The site on this polyketide cyclase poses a problem of mixed chemistry: a greasy stretch of leucines, prolines and alanines runs straight into a cluster of arginines. A binder has to accommodate both exposed hydrocarbon and concentrated positive charge along one mostly helical surface.

Target sequence: MDRKRTDRNHPDRKPPDRKPPDRKHPDRNRHRFRSLWTLPAPAPAVYRVLERIEDYPRWWPQIREVTRRGDTSGTVRIRALLPYDLVLTLREERRDCAAGVLGVLITGDLEGWARWTITPAGSGTRAVYDQEVDVRKPLLRRLAVPGRPLLRANHALMMRAGRRGLAARLEAV

Starting minibinder: QTIAEFMPELAEAAENGEDLDAVIDEYLSENASDGDRDEVFKRIEAAFQPYAVYYILKLLLGDDQ

The two are predicted to dock like this:
């Protein structure tokens, strides 16, 4: 006798390990980002700060609000390219201190995943940020092709501001 | 170079797939003193959203170029 269960979970979108990109016709609303942060603090200290997503608004200006919803999930409001905020639900996918990996699945106004990979580099740290998302907000979807350079530039500005904020926060200890 | 003149260059660099952090670093090296770099970067941040709105409105209104 098979049991019925409440299953709303989770055929989820997992980070792809090695999926080839669409070379000729990229999804105009799909964006892949990769950034490298070099930080003058030990990797365990960087991991501890990046692990606490609820604290990101304290040092990352574009991350406006984080609200914990469960042990491994929460909502995040971020400043978007236009004068609209994006509202995301994040769910923990990986939390691996030994490997230095922090990963989340993203739903809401963006859908996909994000991941930090945090490794020692001399006396400091190399933190690689990876993200792949589909834009779901209707106005932004209509602007996908002509607005792509602006979205990518805005992402770069946001990442630079985050690197500055994290470096400053790490210096305080 | 003014921050307003830099905005379309930053967008063009993004379109070309350039390393935008390096592009911003170059602008700051040429246009800010060492003590002013954070302040000038904040001004770049503040200027980009109005520029992006302008750019998108221009595209949507079908400006004759």
């Amino acid at each position: 006798m098979d049991r019925k269960r409440t299953d709303r979970n989770h055929p989820d979108r997992k980070p792809p390990d090695r999926k080839p990109p669409d070379r000729k016709h990229p999804d105009r609303n799909r964006h892949r980002f990769r950034s490298l942060w070099t930080l003058p603090a030990p990797a365990p200290a960087v991991y501890r700060v990046l692990e606490r997503i609820e604290d990101y608004p304290r040092w990352w200006p574009q991350i406006r609000e984080v609200t914990r919803r469960g042990d491994t999930s929460g909502t995040v409001r971020i400043r978007a390219l236009l004068p609209y905020d994006l509202v995301l639900t994040l769910r923990e996918e990986r939390r691996d201190c030994a490997a230095g990996v922090l990963g989340v699945l993203i739903t809401g106004d963006l859908e996909g995943w994000a991941r930090w990979t945090i490794t020692p580099a001399g006396s400091g740290t190399r933190a690689v940020y990876d993200q792949e998302v589909d834009v779901r907000k209707p106005l932004l979807r209509r602007l996908a092709v002509p607005g792509r350079p602006l979205l990518r530039a805005n992402h770069a500005l946001m990442m630079r501001a985050g690197r500055r904020g994290l470096a400053a926060r790490l210096e305080a200890v | 170079q003014t921050i307003a003149e830099f905005m379309p260059e930053l967008a063009e660099a993004a379109e070309n797939g350039e390393d935008l952090d390096a592009v911003i670093d170059e602008y700051l090296s040429e246009n800010a003193s060492d003590g002013d770099r954070d302040e000038v970067f904040k001004r770049i941040e503040a200027a980009f959203q109005p520029y992006a709105v302008y750019y998108i409105l221009k595209l949507l209104l079908g400006d004759d170029q």

The binder has 65 residues, so any higher residue number belongs to the target. Its third helix supplies most of the contacts, with the rest coming from the first and second. Every structure and effect described here is a computational prediction, not a measurement.

In round 1, the binder bearing phenylalanine 41 to tyrosine, glutamine 49 to serine and leucine 60 to phenylalanine is predicted to stick far worse than the starting design, which remains the running best. Phe41 lies against the target's Leu157, Arg160, Ala161 and Arg164, whereas tyrosine loses Ala161 and Arg164. The binder's Leu10 also leaves Leu157. Position 49 stays peripheral and position 60 still meets Leu143, so the added hydroxyl is the likeliest cause, though it is not tested alone.

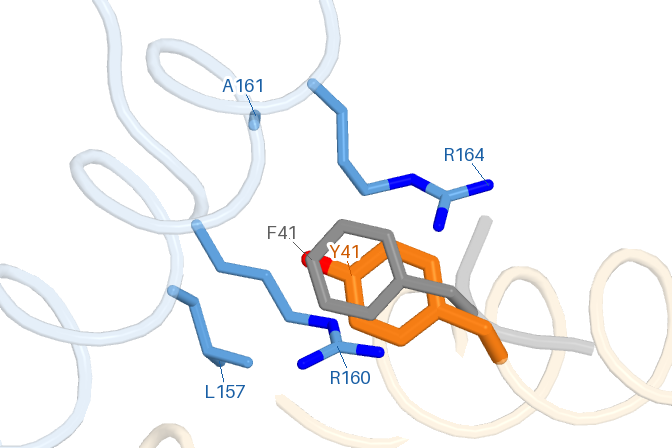
Phenylalanine 41 to tyrosine, with the old side chain gray, the new one orange, and the target's Leu157, Arg160, Ala161 and Arg164 blue. Only one of the repeated predictions is pictured each time, with dashes for its possible hydrogen bonds; the text follows the consensus of the predictions, so the two can differ.

It would seem that round 2, leucine 28 to tyrosine, glutamine 49 to histidine and leucine 60 to lysine, leaves predicted affinity far lower. Leu28 and Gln49 only graze the target, while Leu60 rests on its Leu143. A charge beside that leucine may be costly, but the variant cannot be placed reliably and no single swap can be blamed.

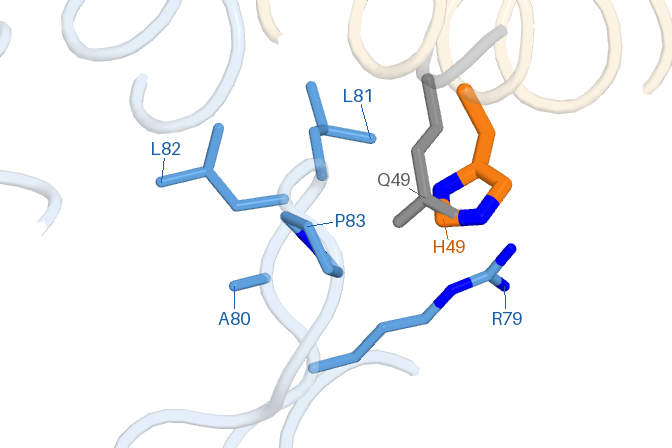
Glutamine 49 to histidine beside the target's Arg79 through Pro83.

According to the structural model, aspartate 38 to glutamate in round 3 decreases binding. The salt bridge to the target's Arg164 survives, but the close packing against that arginine goes, and a new contact between the binder's Gln49 and Leu82 does not compensate. Side-chain length appears to matter here even when the charge is kept.

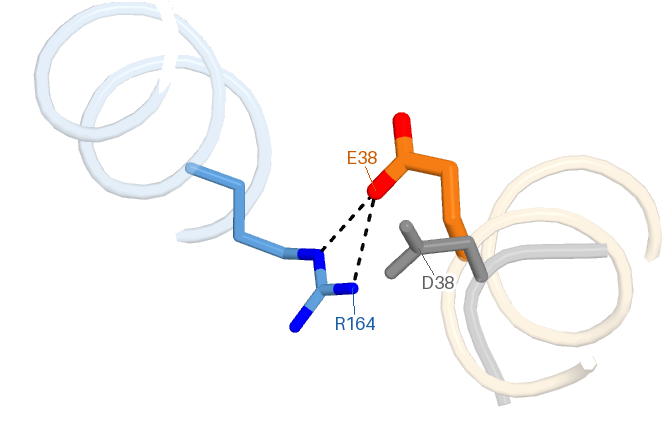
Aspartate 38 to glutamate with the target's Arg164.

After phenylalanine 48 to isoleucine in round 4, the computed affinity is far lower. Phe48, midway along the third helix, spreads over the target's Leu150, Ala153, Asn154 and Leu157. The variant has no dependable bound structure, which suggests that a smaller, branched hydrophobe cannot cover the same surface.

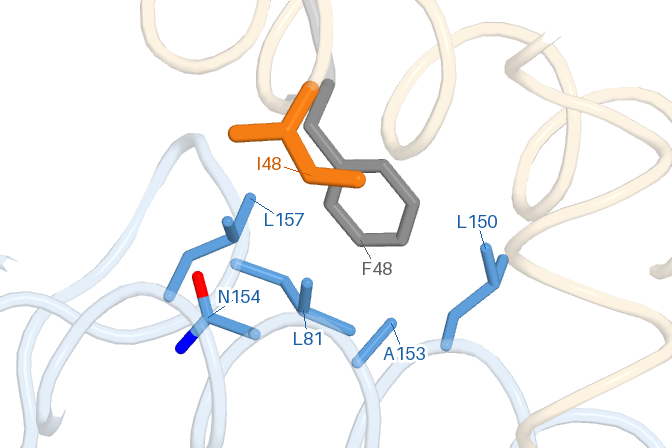
Phenylalanine 48 to isoleucine among the target's Leu81, Leu150, Ala153, Asn154 and Leu157.

Round 5 evaluates glutamate 45 to leucine, and this binder is predicted to bind more strongly than the running best. Glu45 makes a hydrogen bond to the target's Gln62, which leucine gives up to lean on Leu157. Position 45 sits between Phe41 and Phe48 on the same helical face, so leucine plausibly completes a nonpolar stripe. The swap is carried forward.

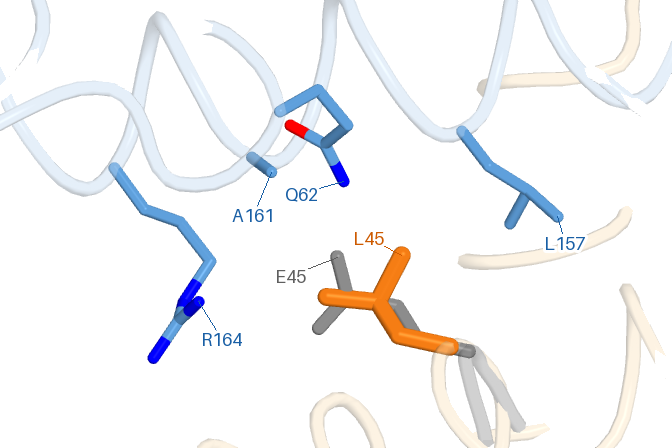
Glutamate 45 to leucine near the target's Gln62, Leu157, Ala161 and Arg164.

In round 6, phenylalanine 48 to glutamine is expected to leave the binder holding far less tightly. In the running best, the ring reaches the target's Leu81 as well as its earlier partners. With glutamine, no convincing complex forms. Since isoleucine also fares badly, the ring's breadth probably counts along with its greasiness.

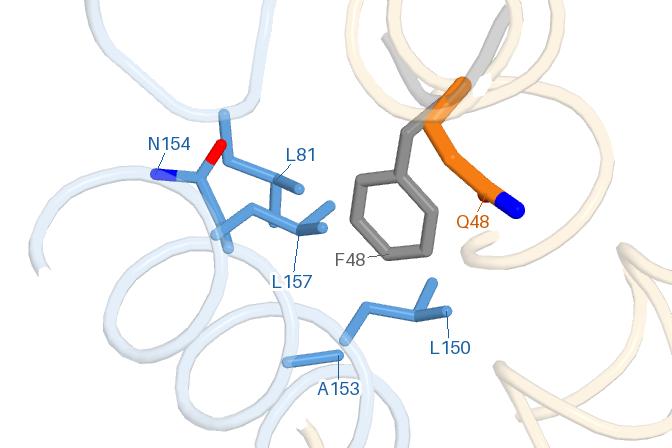
Phenylalanine 48 to glutamine, laid onto the earlier pose, with the target's Leu81, Leu150, Ala153, Asn154 and Leu157.

The round 7 binder, bearing alanine 11 to tyrosine, isoleucine 24 to glutamate and phenylalanine 41 to aspartate, is modelled as sticking far worse than the running best. Ala11 only brushes the target, but Ile24 and Phe41 both press on its Leu157 and Arg160. The variant's placement is uncertain. Burying acids against leucine could outweigh their attraction to arginine, although the tyrosine may also contribute.

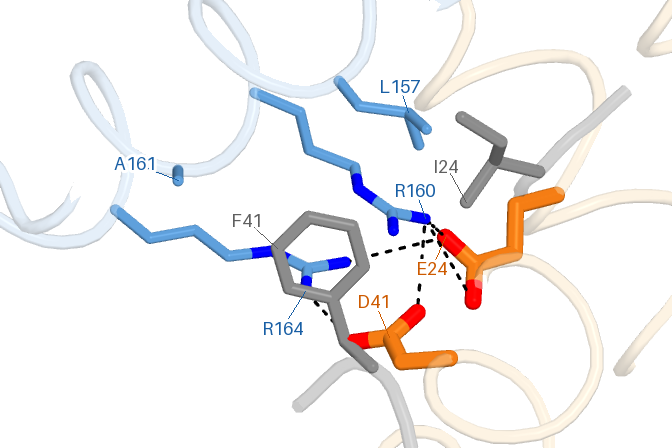
Phenylalanine 41 to aspartate and isoleucine 24 to glutamate, with the target's Leu157, Arg160, Ala161 and Arg164.

Aspartate 38 to lysine, in round 8, would seem to leave computed affinity far lower. The swap removes the acid that pairs with the target's Arg164, and the binder finds no settled position. Repulsion between lysine and arginine is the natural reading.

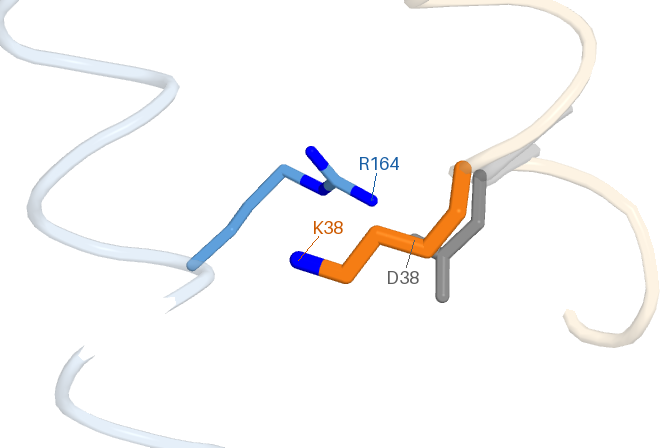
Aspartate 38 to lysine, laid onto the earlier pose, beside the target's Arg164.

According to the model, round 9's aspartate 38 to arginine, valine 53 to methionine and leucine 60 to methionine sharply decrease binding. Each gives something up on the target: position 38 loses Arg164, position 53 keeps Pro83 but loses Leu82, and position 60 loses Leu143. The broken salt bridge echoes round 8, but its share of the damage is unknown.

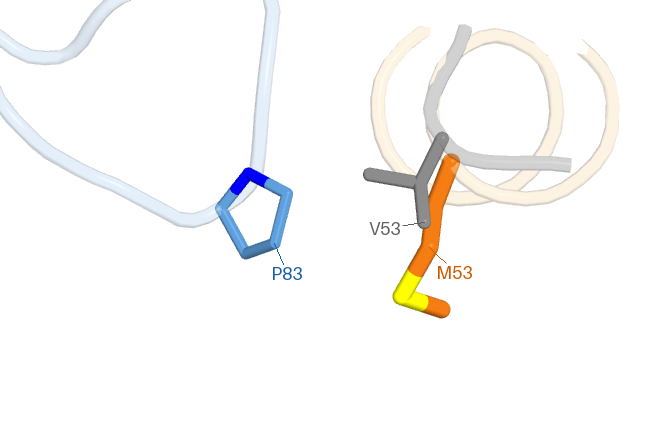
Valine 53 to methionine at the target's Pro83, with the old binder laid onto the new pose.

After alanine 14 to lysine, phenylalanine 41 to alanine and leucine 59 to phenylalanine in round 10, predicted affinity is far lower. Ala14 fits against the target's Pro149 and Ala153, Leu59 meets Pro146, and Phe41 spans Leu157 to Arg164. No trustworthy arrangement emerges for the variant, so crowding at 14 or 59 and a cavity at 41 are all possible causes.

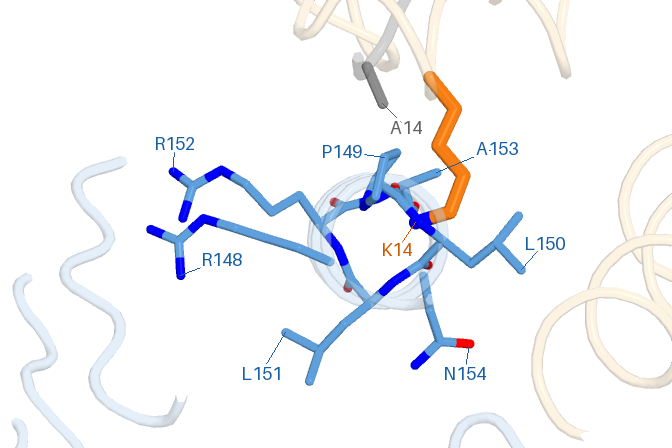
Alanine 14 to lysine, laid onto the earlier pose, against the target's Arg148 through Asn154.

Round 11 tests alanine 11 to methionine, which is computed to bind more strongly than the running best. Alanine scarcely reaches the target's Pro149 and Leu150 from the first helix, while methionine settles onto both, probably filling a nonpolar gap. Elsewhere, the binder's Ile56 gains Leu82 and its Ala52 loses Leu81. Met11 is kept.

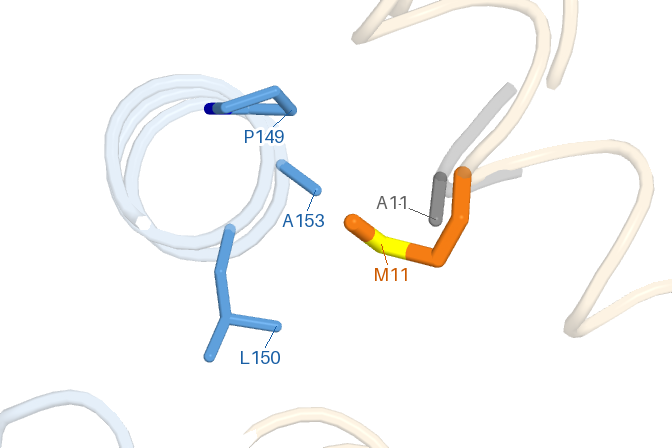
Alanine 11 to methionine with the target's Pro149, Leu150 and Ala153.

In round 12, serine 29 to aspartate, lysine 42 to aspartate and alanine 52 to serine are expected to leave the binder holding more tightly. Position 29 has no lasting contact before or after. Lys42 has none either, but Asp42 forms a salt bridge with the target's Arg164. Ser52 keeps alanine's contact with Leu150 and adds a hydrogen bond to the backbone of Leu81. Elsewhere on the binder, Asp38 gains a backbone hydrogen bond with Arg164, Phe48 picks up Leu81 and Ile24 loses Leu157. A more acidic binder should suit the arginines, though this round cannot divide the credit. All three swaps go forward.

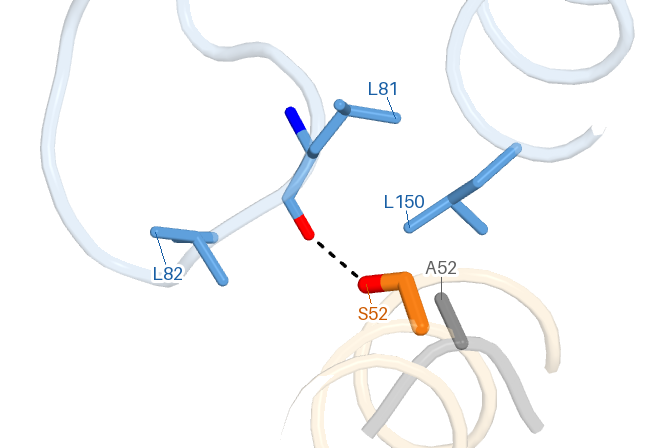
Alanine 52 to serine with the target's Leu81, Leu82 and Leu150.

In round 13, the binder bearing aspartate 25 to glutamate is predicted to stick about as well as the running best. Either acid pairs with the target's Arg160, and the binder's Ile24 regains Leu157. This position appears to have room for the longer chain, but Asp25 stays.

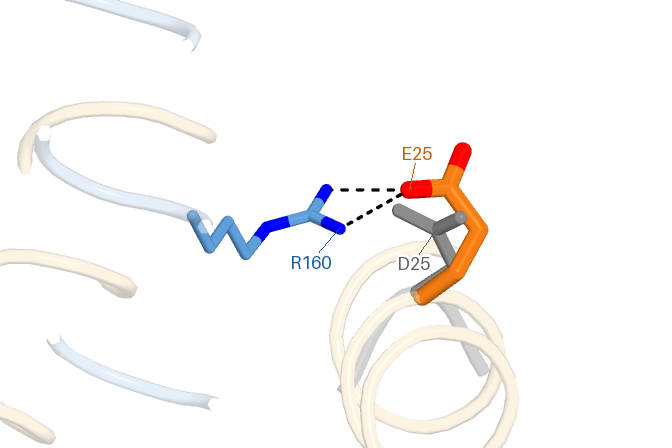
Aspartate 25 to glutamate with the target's Arg160.

It would seem that serine 33 to proline, in round 14, leaves modelled affinity about where it is. Neither residue makes steady contact with the target from this binder loop. A new contact between the binder's Leu60 and Arg142 brings no evident benefit, and the swap is not kept.

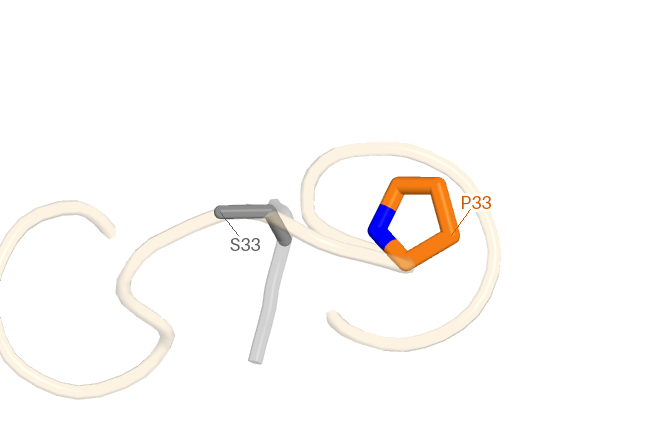
Serine 33 to proline, with no target residue near enough to draw.

According to the structural model, aspartate 21 to glutamate in round 15 greatly decreases binding. Asp21, on the second helix, forms salt bridges with the target's Arg160 and Arg163 and a backbone hydrogen bond with Arg160. Glutamate has the same charge, yet the variant cannot be placed with confidence. Unlike position 25, this network seems to depend on exact reach.

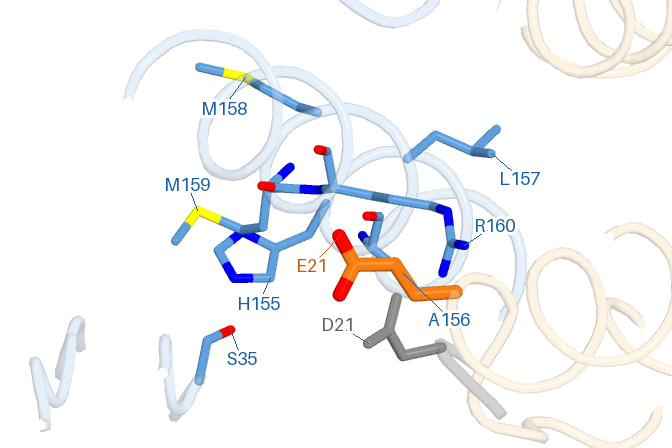
Aspartate 21 to glutamate, laid onto the earlier pose, near the target's Ser35 and His155 through Arg160.

After serine 52 to alanine in round 16, predicted affinity is about the same. The hydrogen bond to the target's Leu81 disappears, contact with Leu150 fades, and Leu139 passes from the binder's Leu60 to its Ile56. This reversal suggests that round 12 owes its gain to the aspartates, more plausibly Asp42 with its salt bridge, though they are not tested separately. Ser52 stays.

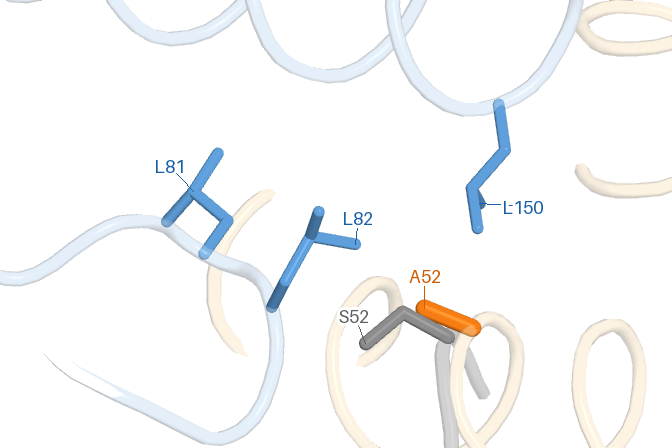
Serine 52 to alanine with the target's Leu81, Leu82 and Leu150.

Round 17 evaluates aspartate 21 to lysine, phenylalanine 41 to methionine and serine 52 to valine, giving a binder computed to bind far more weakly than the running best. The swaps reverse the charge facing the target's Arg160 and Arg163, take the ring off Leu157 and Ala161, and remove the hydroxyl near Leu81. Without a reliable complex, their effects cannot be separated.

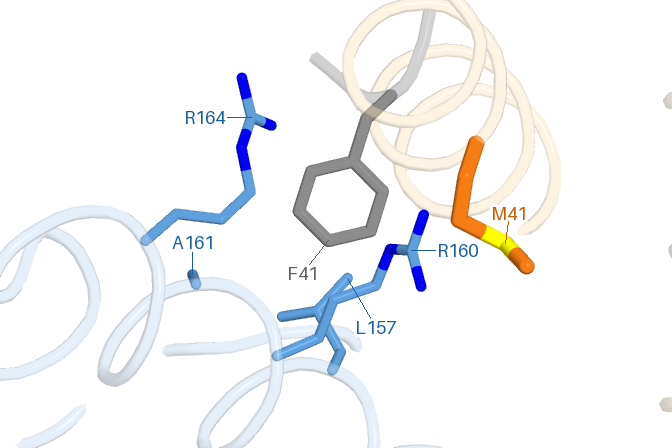
Phenylalanine 41 to methionine with the target's Leu157, Arg160, Ala161 and Arg164.

In round 18, aspartate 21 to tyrosine is expected to leave the binder holding far less tightly. A bulky, neutral ring cannot replace the salt bridges to the target's Arg160 and Arg163, and no clear binding mode results. Taken with the glutamate result, this suggests a need for both small size and negative charge.

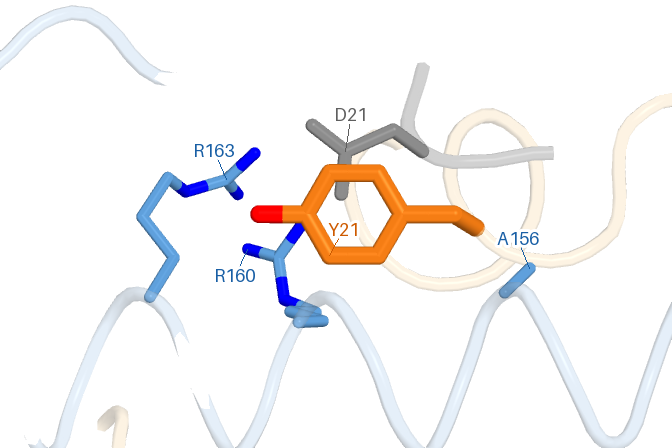
Aspartate 21 to tyrosine, laid onto the earlier pose, with the target's Ala156, Arg160 and Arg163.

The best design overall comes from round 12. It carries alanine 11 to methionine, serine 29 to aspartate, lysine 42 to aspartate, glutamate 45 to leucine and alanine 52 to serine. It is predicted to bind far better than the start, through a confidently modelled interface.

Final sequence: QTIAEFMPELMEAAENGEDLDAVIDEYLDENASDGDRDEVFDRILAAFQPYSVYYILKLLLGDDQ

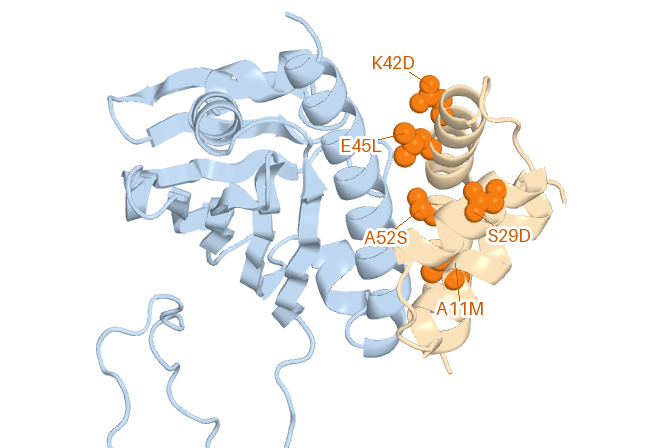
The final complex, with the target pale blue, the binder pale orange, and side chains that differ from the start as orange spheres.

The predictions favor a binder with a continuous nonpolar face. Phe41, Leu45 and Phe48 form its center around the target's Leu157, and Met11 extends it over Pro149 and Leu150. The binder's Ile56, Leu59 and Leu60 cover the end near Leu143, although their individual importance is untested. Position 48 appears to need its broad aromatic ring. Phe41 is also worth keeping, with the caveat that every replacement comes alongside other swaps.

Opposite the target's arginines, the predictions favor acids: aspartate specifically at binder position 21 for Arg160 and Arg163, either acid at 25 for Arg160, and aspartate at 38 and probably 42 for Arg164. There is some freedom at 33, which accepts proline, and at 52, which accepts alanine or serine. The changes to avoid are positive charge facing the arginine cluster, longer side chains at 21 or 38, and smaller or polar residues in place of the central phenylalanines.